The binding site on the DUF4124 domain-containing protein from Gammaproteobacteria posed a problem of mixed chemistry. Its helices and adjoining loop were crowded with acidic, basic and amide side chains, with only scattered nonpolar groups, so an antibody Fv had to cover a surface that was largely well suited to water.

Target sequence: MCIRDSPLPPSTPAPTIQQKPADPEQKAIDDKVKQQVAKEEAERKQFCEETRNNLAQLKNNPRVRVDEGKGELRRLGEEERQERIAKAEKAIQENCR

Starting Fv: VH: QVQLQESGPGLVKPSETLSLTCTVSGFSDGGSSYHWVRQAPGKGLEWLGVINFLRLINYNTPFTSRLTISVDTSKNQFSLKLSSVTAADTAVYYCARGHFLIGEHWGQGTLVTVSS VL: EIVLTQSPDFQSVTPKEKVTITCRASQSVSSYLHWYQQKPDQSPKLLIKHASYLESGIPSRFSGSGSGTDFTLTINSLEAEDAATYYCQQSRSLPYTFGQGTKLEIK

Predicted complex (target, then binder):
């Protein structure tokens, strides 16, 4: 009686990174990709740090004042403050895991 | 494909208010900040202030009493007003856009001369 | 306020030579330091952001290094079109500041 249900360990080998002699053109491409990824990480890191700082300022001061073009500080209305808090929280959620 | 263009009078009398507008094509408030920078003839770059994507404004310390930055999102514009100008305020004025640095994109600059 | 001091103020350089410009911060800016090139009668152009990351379209002869308070811009083989004034700029803390600039001329 043939057994039809063989265990199939799905041992799909991960794609193997080939260790060949350095190709100057391939190395240049690989380095450019690494640099672009690192650049994007640095940009995101600073964005997240600054946005979290701004969020803290908005949350910790319900009477926060802004200058909106009159040369005088004005208190941010509560609805405006909540809108900016929500925008900062969304930006953090989307960019700052 | 972001482009910025400064506009405004090139000549301002002492004690009056310098007023400039930056028009931004491709305006977005998804994390960008918008800056004013100036450069007196033969001198270096001087950061004036920023409005960020949360509409929070920060001015360079010497300008806090004279400088106003504002935005009109319906026109994709942000503006600079500098009151009580003197000859020391003669400079090329630039607007710039970036993400927590001053300028990934810059306007062409506009010379403002303060003279009688 | 963080003061950025560049060195040298001015340098006259033969084409093909290596050029090094330094920027020293009065307190740590971590890696939040950026380099701009400005040619006469032109707007500044971003070359390098976050100390070492080349902007798209900038020739690979430009490189940046450093962290904390000491930063370097290097042009490995100077070209005639590299004659310009170079500025560092920190974005670690407000107010944002520029170095005083370094002018490069071609001999």
């Amino acid at each position: 009686m043939c057994i039809r249900d063989s265990p199939l360990p799905p041992s799909t080998p991960a794609p193997t990174i080939q260790q060949k002699p350095a190709d100057p053109e391939q190395k240049a491409i690989d380095d450019k990709v690494k640099q672009q990824v690192a650049k994007e990480e640095a940009e995101r890191k600073q964005f997240c740090e600054e946005t979290r700082n701004n969020l803290a300022q908005l949350k910790n001061n319900p009477r926060v004042r802004v200058d909106e073009g009159k040369g005088e500080l004005r208190r941010l209305g509560e609805e405006e403050r909540q809108e900016r808090i929500a925008k900062a929280e969304k930006a953090i959620q989307e960019n700052c895991r | 494909q972001v482009q910025l263009q400064e506009s405004g009078p090139g000549l301002v009398k002492p004690s009056e208010t310098l007023s400039l507008t930056c028009t931004v094509s491709g305006f977005s408030d998804g994390g960008s900040s918008y800056h004013w920078v100036r450069q007196a003839p033969g001198k270096g770059l001087e950061w004036l202030g920023v409005i960020n994507f949360l509409r929070l404004i920060n001015y360079n310390t010497p300008f806090t009493s004279r400088l106003t930055i504002s935005v009109d999102t319906s026109k994709n514009q942000f503006s600079l007003k500098l009151s009580s100008v003197t000859a020391a305020d003669t400079a090329v004025y630039y607007c710039a856009r970036g993400h927590f640095l001053i300028g990934e994109h810059w306007g062409q600059g506009t010379l403002v001369t303060v003279s009688s | 306020e963080i003061v950025l001091t560049q060195s040298p103020d001015f340098q006259s350089v033969t084409p093909k030579e290596k050029v090094t410009i330094t920027c020293r911060a009065s307190q740590s800016v971590s890696s939040y330091l950026h380099w701009y090139q400005q040619k006469p009668d032109q707007s500044p152009k971003l070359l390098i952001k976050h100390a070492s990351y080349l902007e798209s379209g900038i020739p690979s002869r430009f490189s940046g290094s450093g962290s904390g308070t000491d930063f370097t811009l290097t042009i490995n083989s100077l070209e005639a079109e590299d004659a310009a004034t170079y500025y560092c700029q920190q974005s670690r803390s407000l107010p944002y500041t520029f170095g005083q600039g370094t002018k490069l001329e071609i001999k």

Whether a mutation strengthened, weakened or preserved binding was judged by computation, and the structures were likewise computed rather than measured. Antibody residues are marked HC (heavy chain) or LC (light chain), and unmarked residues belong to the target. Numbering is sequential along each chain. Each trial was built on, and compared with, the best design so far, termed the template.

In trial 1, HC D29S, HC G31S and LC S91G had a neutral influence on predicted binding. HC Ser29 gave up the aspartate's salt bridge to Lys87, and HC Ser31 only grazed Phe47, as glycine had. LC Gly91 lost the side-chain hydrogen bond to Gln46 but kept the backbone one. Neither lost contact appeared essential.

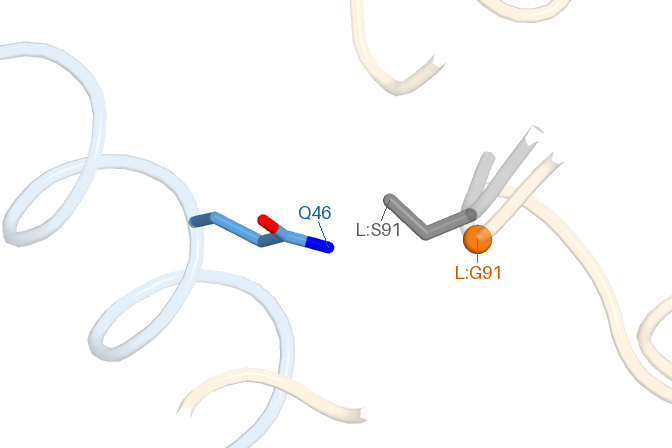
LC S91G is shown beside Gln46, with the old side chain gray, the new one orange and the target blue. Dashes in these pictures mark polar contacts in a single prediction; the text goes by what most predictions agree on, which may be fewer bonds.

For predicted binding, the trial 2 combination of HC N52L, LC Y53W and LC L54H was severely detrimental. In the template, LC Tyr53 lay against Gln35, Ala38 and Lys39, while HC Asn52 and LC Leu54 made only glancing contact. The variant could not be placed reliably on the target, so no new contacts were available to explain the loss.

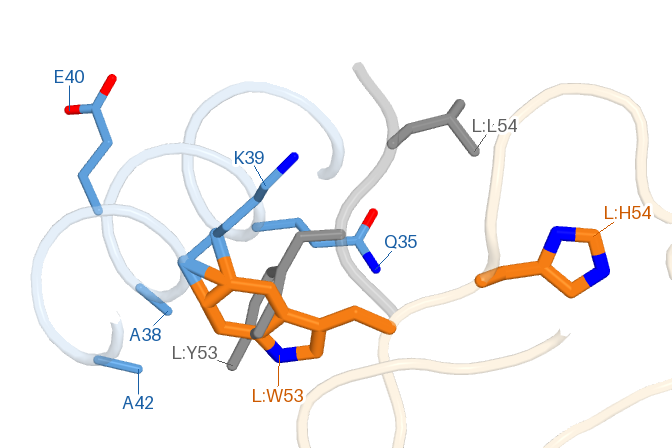
LC Y53W and LC L54H are shown with Gln35, Ala38 and Lys39.

Predicted affinity for the HC G31V and HC F100L variant went up in trial 3. HC Val31 placed a branched nonpolar group against Phe47, which glycine had scarcely reached. In CDR-H3, HC Leu100 retained contact with Gln46 and Phe47 and exchanged Glu50 for Glu43. Better burial of the Phe47 ring was a plausible cause, although neither mutation was tested alone. Both entered the template.

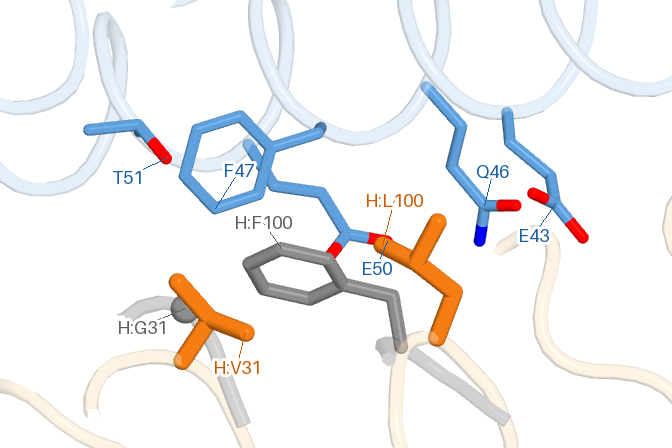
HC F100L and HC G31V are shown with Glu43, Gln46, Phe47 and Glu50.

In trial 4, HC I57T and HC L100I had little influence on modelled binding. HC Ile100 met Glu43, Gln46 and Phe47 just as leucine had, suggesting that the branching pattern mattered little. The smaller HC Thr57 loosened contact with Asp67, while HC Phe53 gained contact with Thr51. The template was retained.

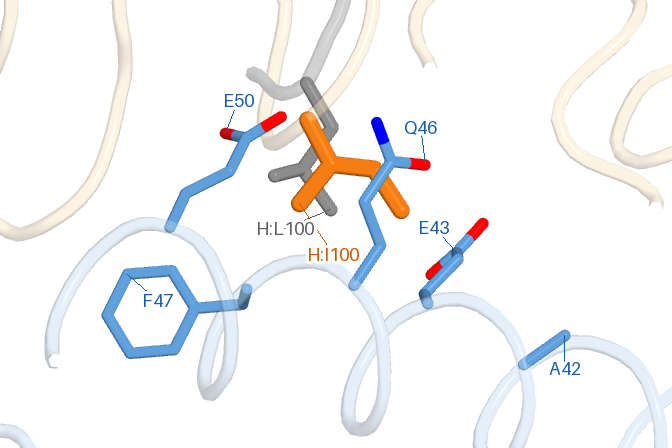
HC L100I is shown with Glu43, Gln46 and Phe47.

As far as predicted binding went, HC F53Y with LC Y96N was highly detrimental in trial 5. HC Phe53, in CDR-H2, had nestled among Phe47, Lys87 and Ala91, with a backbone hydrogen bond to Lys87. Tyrosine hydrogen-bonded to Thr51 but kept only Phe47 of those partners, suggesting that its hydroxyl suited this nonpolar niche poorly. LC Asn96 lost a marginal contact with Glu50 and may also have contributed.

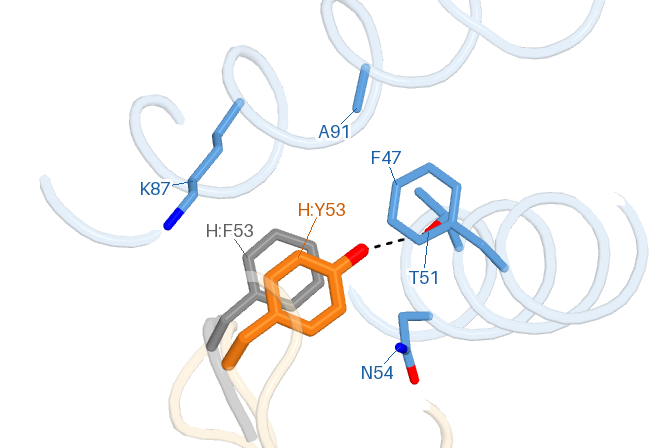
HC F53Y is shown with Phe47, Thr51, Lys87 and Ala91.

In trial 6, computed affinity for the LC L94Y and LC Y96R variant rose. These CDR-L3 positions had previously made almost no contact. LC Tyr94 now rested against Glu50, and LC Arg96 formed a salt bridge with it. Elsewhere, HC Ile57 gained a main-chain hydrogen bond to Arg65. Fuller engagement of Glu50 may have helped, but charge and packing were not separated. Both mutations were carried forward.

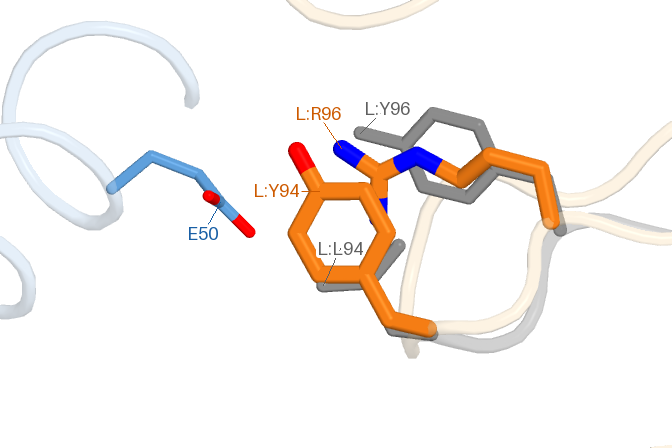
LC Y96R and LC L94Y are shown with Glu50.

HC I57T, HC I102L and LC S31D, combined in trial 7, neither favored nor disfavored predicted binding. HC Ile57 had run along Arg65, Val66 and Asp67, whereas threonine merely brushed Asp67 and lost the main-chain bond. A new hydrogen bond from HC Tyr59 to Asp67 may have compensated. The other mutated positions made no lasting contact before or after.

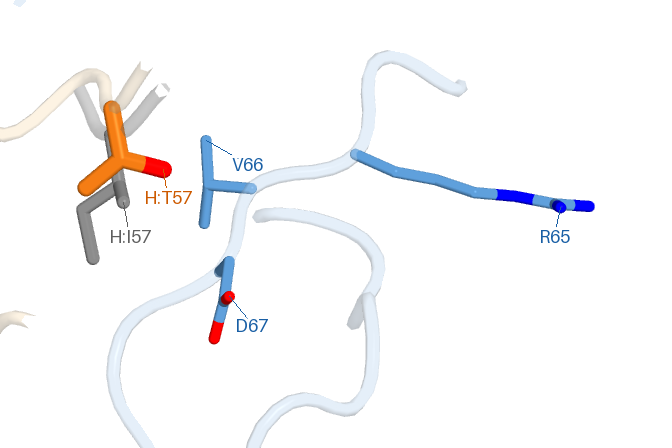
HC I57T is shown with Arg65, Val66 and Asp67.

For modelled binding, HC I57T with HC L101K was neutral in trial 8. HC Lys101 formed a salt bridge to Glu43 where leucine had lacked a partner, but the pose shifted and HC Thr57 disengaged from the target loop. Gain and loss may have cancelled, or both may have been small.

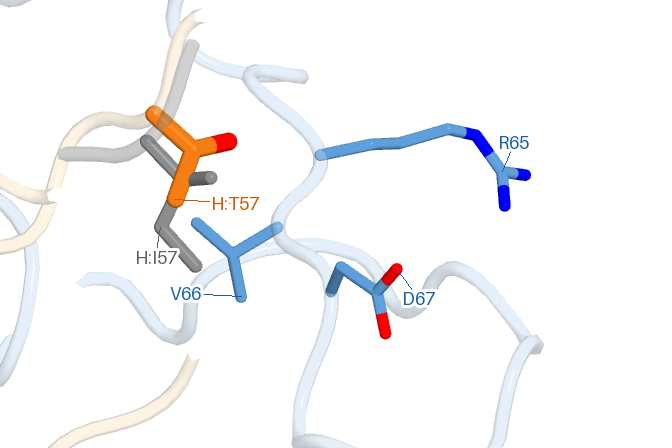
HC I57T is shown beside the target segment from Arg65 to Asp67.

Predicted affinity for the HC G30H and LC K49L variant stayed about the same in trial 9. At the framework position, LC Leu49 still lay against Lys39 and Glu43 but could not replace the lysine's salt bridge to Glu43, suggesting that the charge was dispensable. HC His30 lost a faint contact with Lys87. Neither mutation was kept.

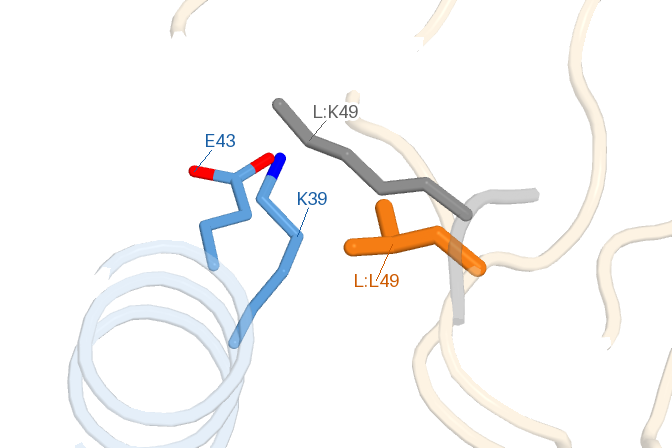
LC K49L is shown with Lys39 and Glu43.

In trial 10, HC G98N, HC L100W and HC I102Q within CDR-H3 favored predicted binding. HC Leu100 had contacted Gln46, Phe47 and Glu50, whereas tryptophan spread across Glu43, Arg44, Phe47 and Asn95 and hydrogen-bonded to Asn95. HC Leu101 reached Glu40, and HC Glu104 no longer sat near the like-charged Glu43. The broad ring was a plausible contributor, although HC Asn98 and HC Gln102, which made no stable contact, may have reshaped the loop. All three joined the template.

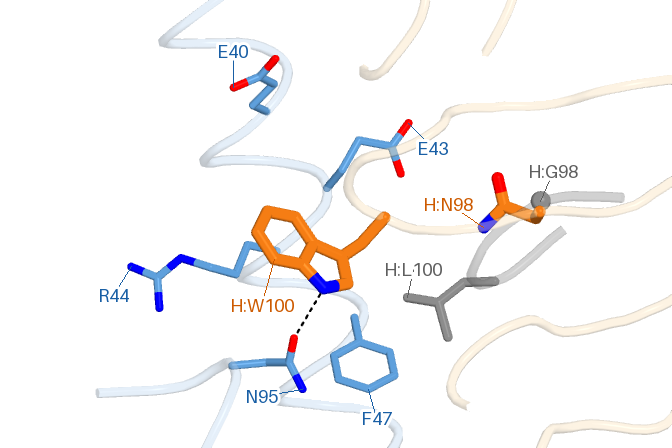
HC L100W and HC G98N are shown with Glu43, Arg44, Phe47 and Asn95, with the old binder laid onto the new pose.

In terms of computed binding, LC K49Y, LC E55D and LC S91L were neutral in trial 11. LC Tyr49 preserved packing against Lys39 and Glu43 without the salt bridge, and the shorter LC Asp55 still paired with Lys39. LC Leu91, like glycine earlier, kept only the backbone bond to Gln46, which may explain why such different side chains were tolerated.

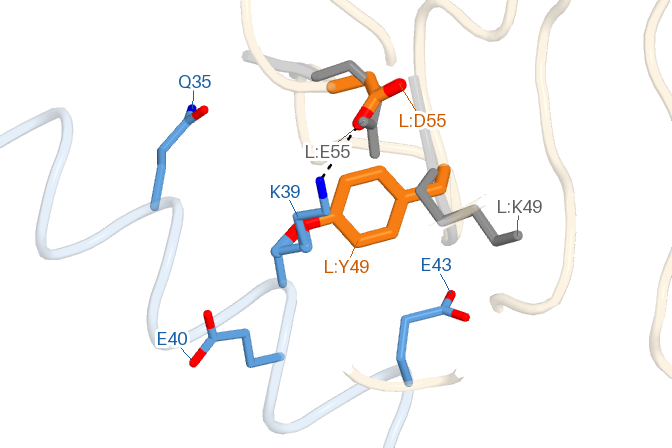
LC K49Y and LC E55D are shown with Lys39 and Glu43.

In trial 12, predicted affinity for the HC F53L and LC Y53W variant fell sharply. HC Leu53 lost Phe47, Thr51 and Ala91 and hardly reached Lys87. LC Trp53 kept the tyrosine's partners and added Ala42, but the pose moved, and LC Tyr32 and LC Ser91 lost hydrogen bonds to Glu49 and Gln46, respectively. Removal of the HC Phe53 ring was a likely cause, though LC Y53W had also accompanied the large loss in trial 2.

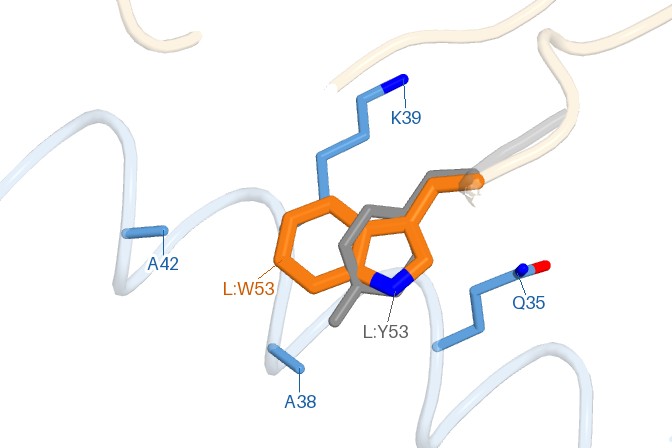
LC Y53W is shown with Gln35, Ala38, Lys39 and Ala42, with the old binder laid onto the new pose.

HC I57R, HC L101K and LC L54T had no appreciable influence on predicted binding in trial 13. HC Arg57 contacted Glu68 in place of Arg65, Val66 and Asp67, HC Lys101 largely withdrew from Glu40, and LC Thr54 gained a backbone hydrogen bond to Gln35. New main-chain bonds to Lys70 and Gly71 suggested that the target loop could be held in alternative ways.

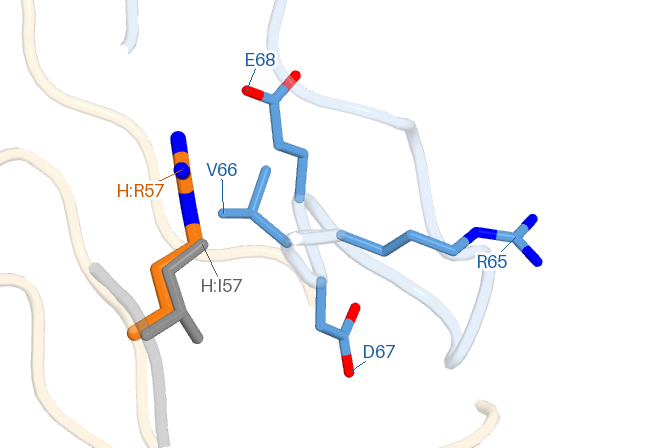
HC I57R is shown with Arg65, Val66, Asp67 and Glu68.

As far as modelled binding went, HC W100F with LC R96W was neutral in trial 14. HC Phe100 covered the same residues as tryptophan without the hydrogen bond to Asn95, and LC Trp96 traded the Glu50 salt bridge for slight contact with Gln46 and Glu50. Neither polar interaction therefore seemed necessary in this template.

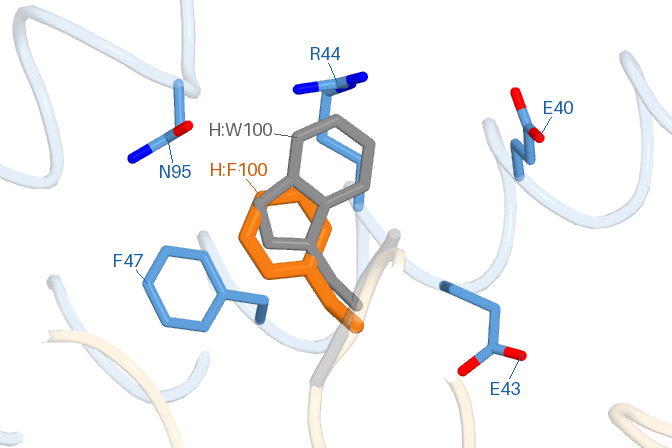
HC W100F is shown with Glu43, Arg44, Phe47 and Asn95.

Expected affinity for the HC L101N and LC S52L variant held steady in trial 15. HC Asn101 surrendered most of the leucine's contact with Glu40, while LC Leu52 made a backbone hydrogen bond to Gln35, which serine had only skimmed. Both contacts appeared peripheral.

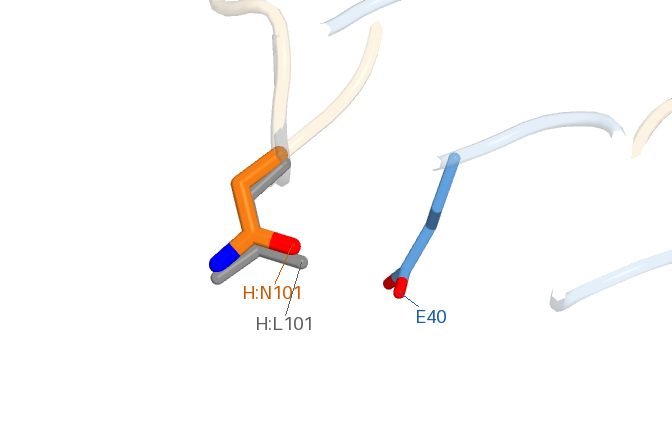
HC L101N is shown with Glu40.

In trial 16, LC L54H and LC R96Q had a neutral influence on computed binding. LC His54 turned a slight contact with Gln35 into a hydrogen bond, and LC Gln96 lost Glu50 altogether. The salt bridge again looked replaceable, and tolerance of LC L54H made it a less likely cause of the loss in trial 2.

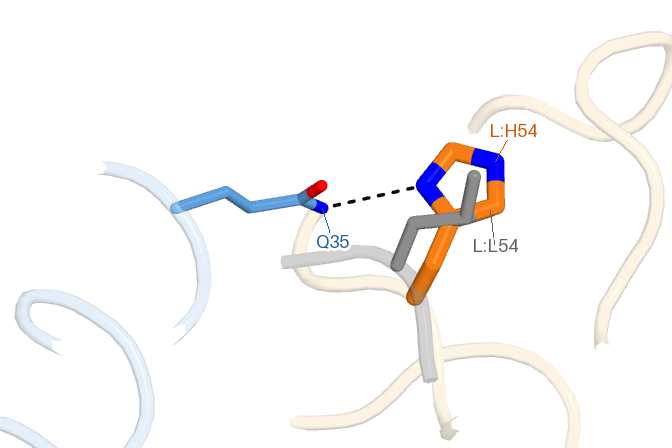
LC L54H is shown with Gln35.

For predicted binding, HC V31M with HC F53A was detrimental in trial 17. HC Ala53 kept the backbone bond to Lys87 but none of the ring's packing. HC Met31 extended beyond Phe47 to Lys87 and Ala91, perhaps partly filling the vacancy, and HC Trp100 lost its hydrogen bond to Asn95. A flexible neighbor apparently could not substitute fully for the ring.

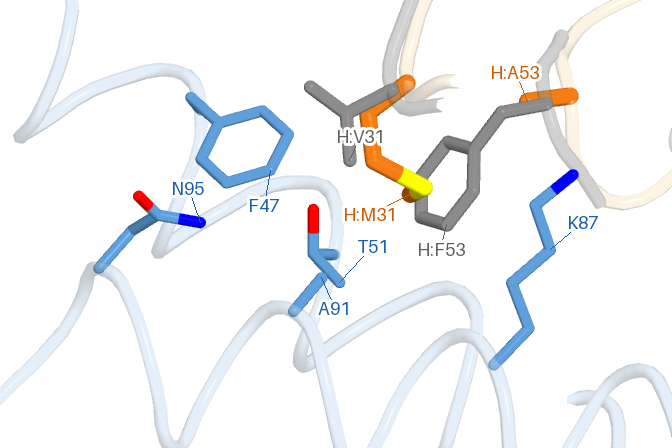
HC F53A and HC V31M are shown with Phe47, Thr51, Lys87 and Ala91.

The best design overall came from trial 10 and differed from the start by HC G31V, HC G98N, HC F100W, HC I102Q, LC L94Y and LC Y96R. Its predicted binding was far better than that of the starting Fv, and its interface was modelled with confidence.

Final Fv: VH: QVQLQESGPGLVKPSETLSLTCTVSGFSDGVSSYHWVRQAPGKGLEWLGVINFLRLINYNTPFTSRLTISVDTSKNQFSLKLSSVTAADTAVYYCARNHWLQGEHWGQGTLVTVSS VL: EIVLTQSPDFQSVTPKEKVTITCRASQSVSSYLHWYQQKPDQSPKLLIKHASYLESGIPSRFSGSGSGTDFTLTINSLEAEDAATYYCQQSRSYPRTFGQGTKLEIK

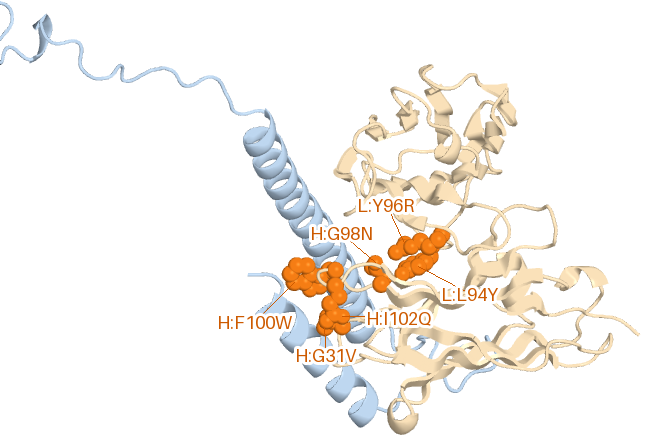
The final complex is shown with the target pale blue, the binder pale orange and the side chains that differ from the start as orange spheres.

Taken together, the predictions favored nonpolar enclosure of Phe47: phenylalanine at HC 53, a compact hydrophobe such as valine at HC 31, and a large hydrophobe at HC 100, where tryptophan and phenylalanine served similarly in the final loop. HC Leu54 and HC Leu56 extended the packing to Asn54. The favored light chain laid LC Tyr53 along Gln35, Ala38 and Lys39, offered Lys39 an acid at LC 55, and held Gln46 through a backbone bond at LC 91. Tyrosine at LC 94 and arginine at LC 96 helped as a pair, although the tyrosine's contact did not persist and the arginine later proved replaceable. Salt bridges from HC 29, HC 101 and LC 49 seemed to add little, and HC 57 tolerated threonine or arginine. The predictions argued most clearly against replacing HC Phe53 with a hydroxylated or smaller residue and against enlarging LC Tyr53 to tryptophan, with the caveat that each was tested only alongside other mutations.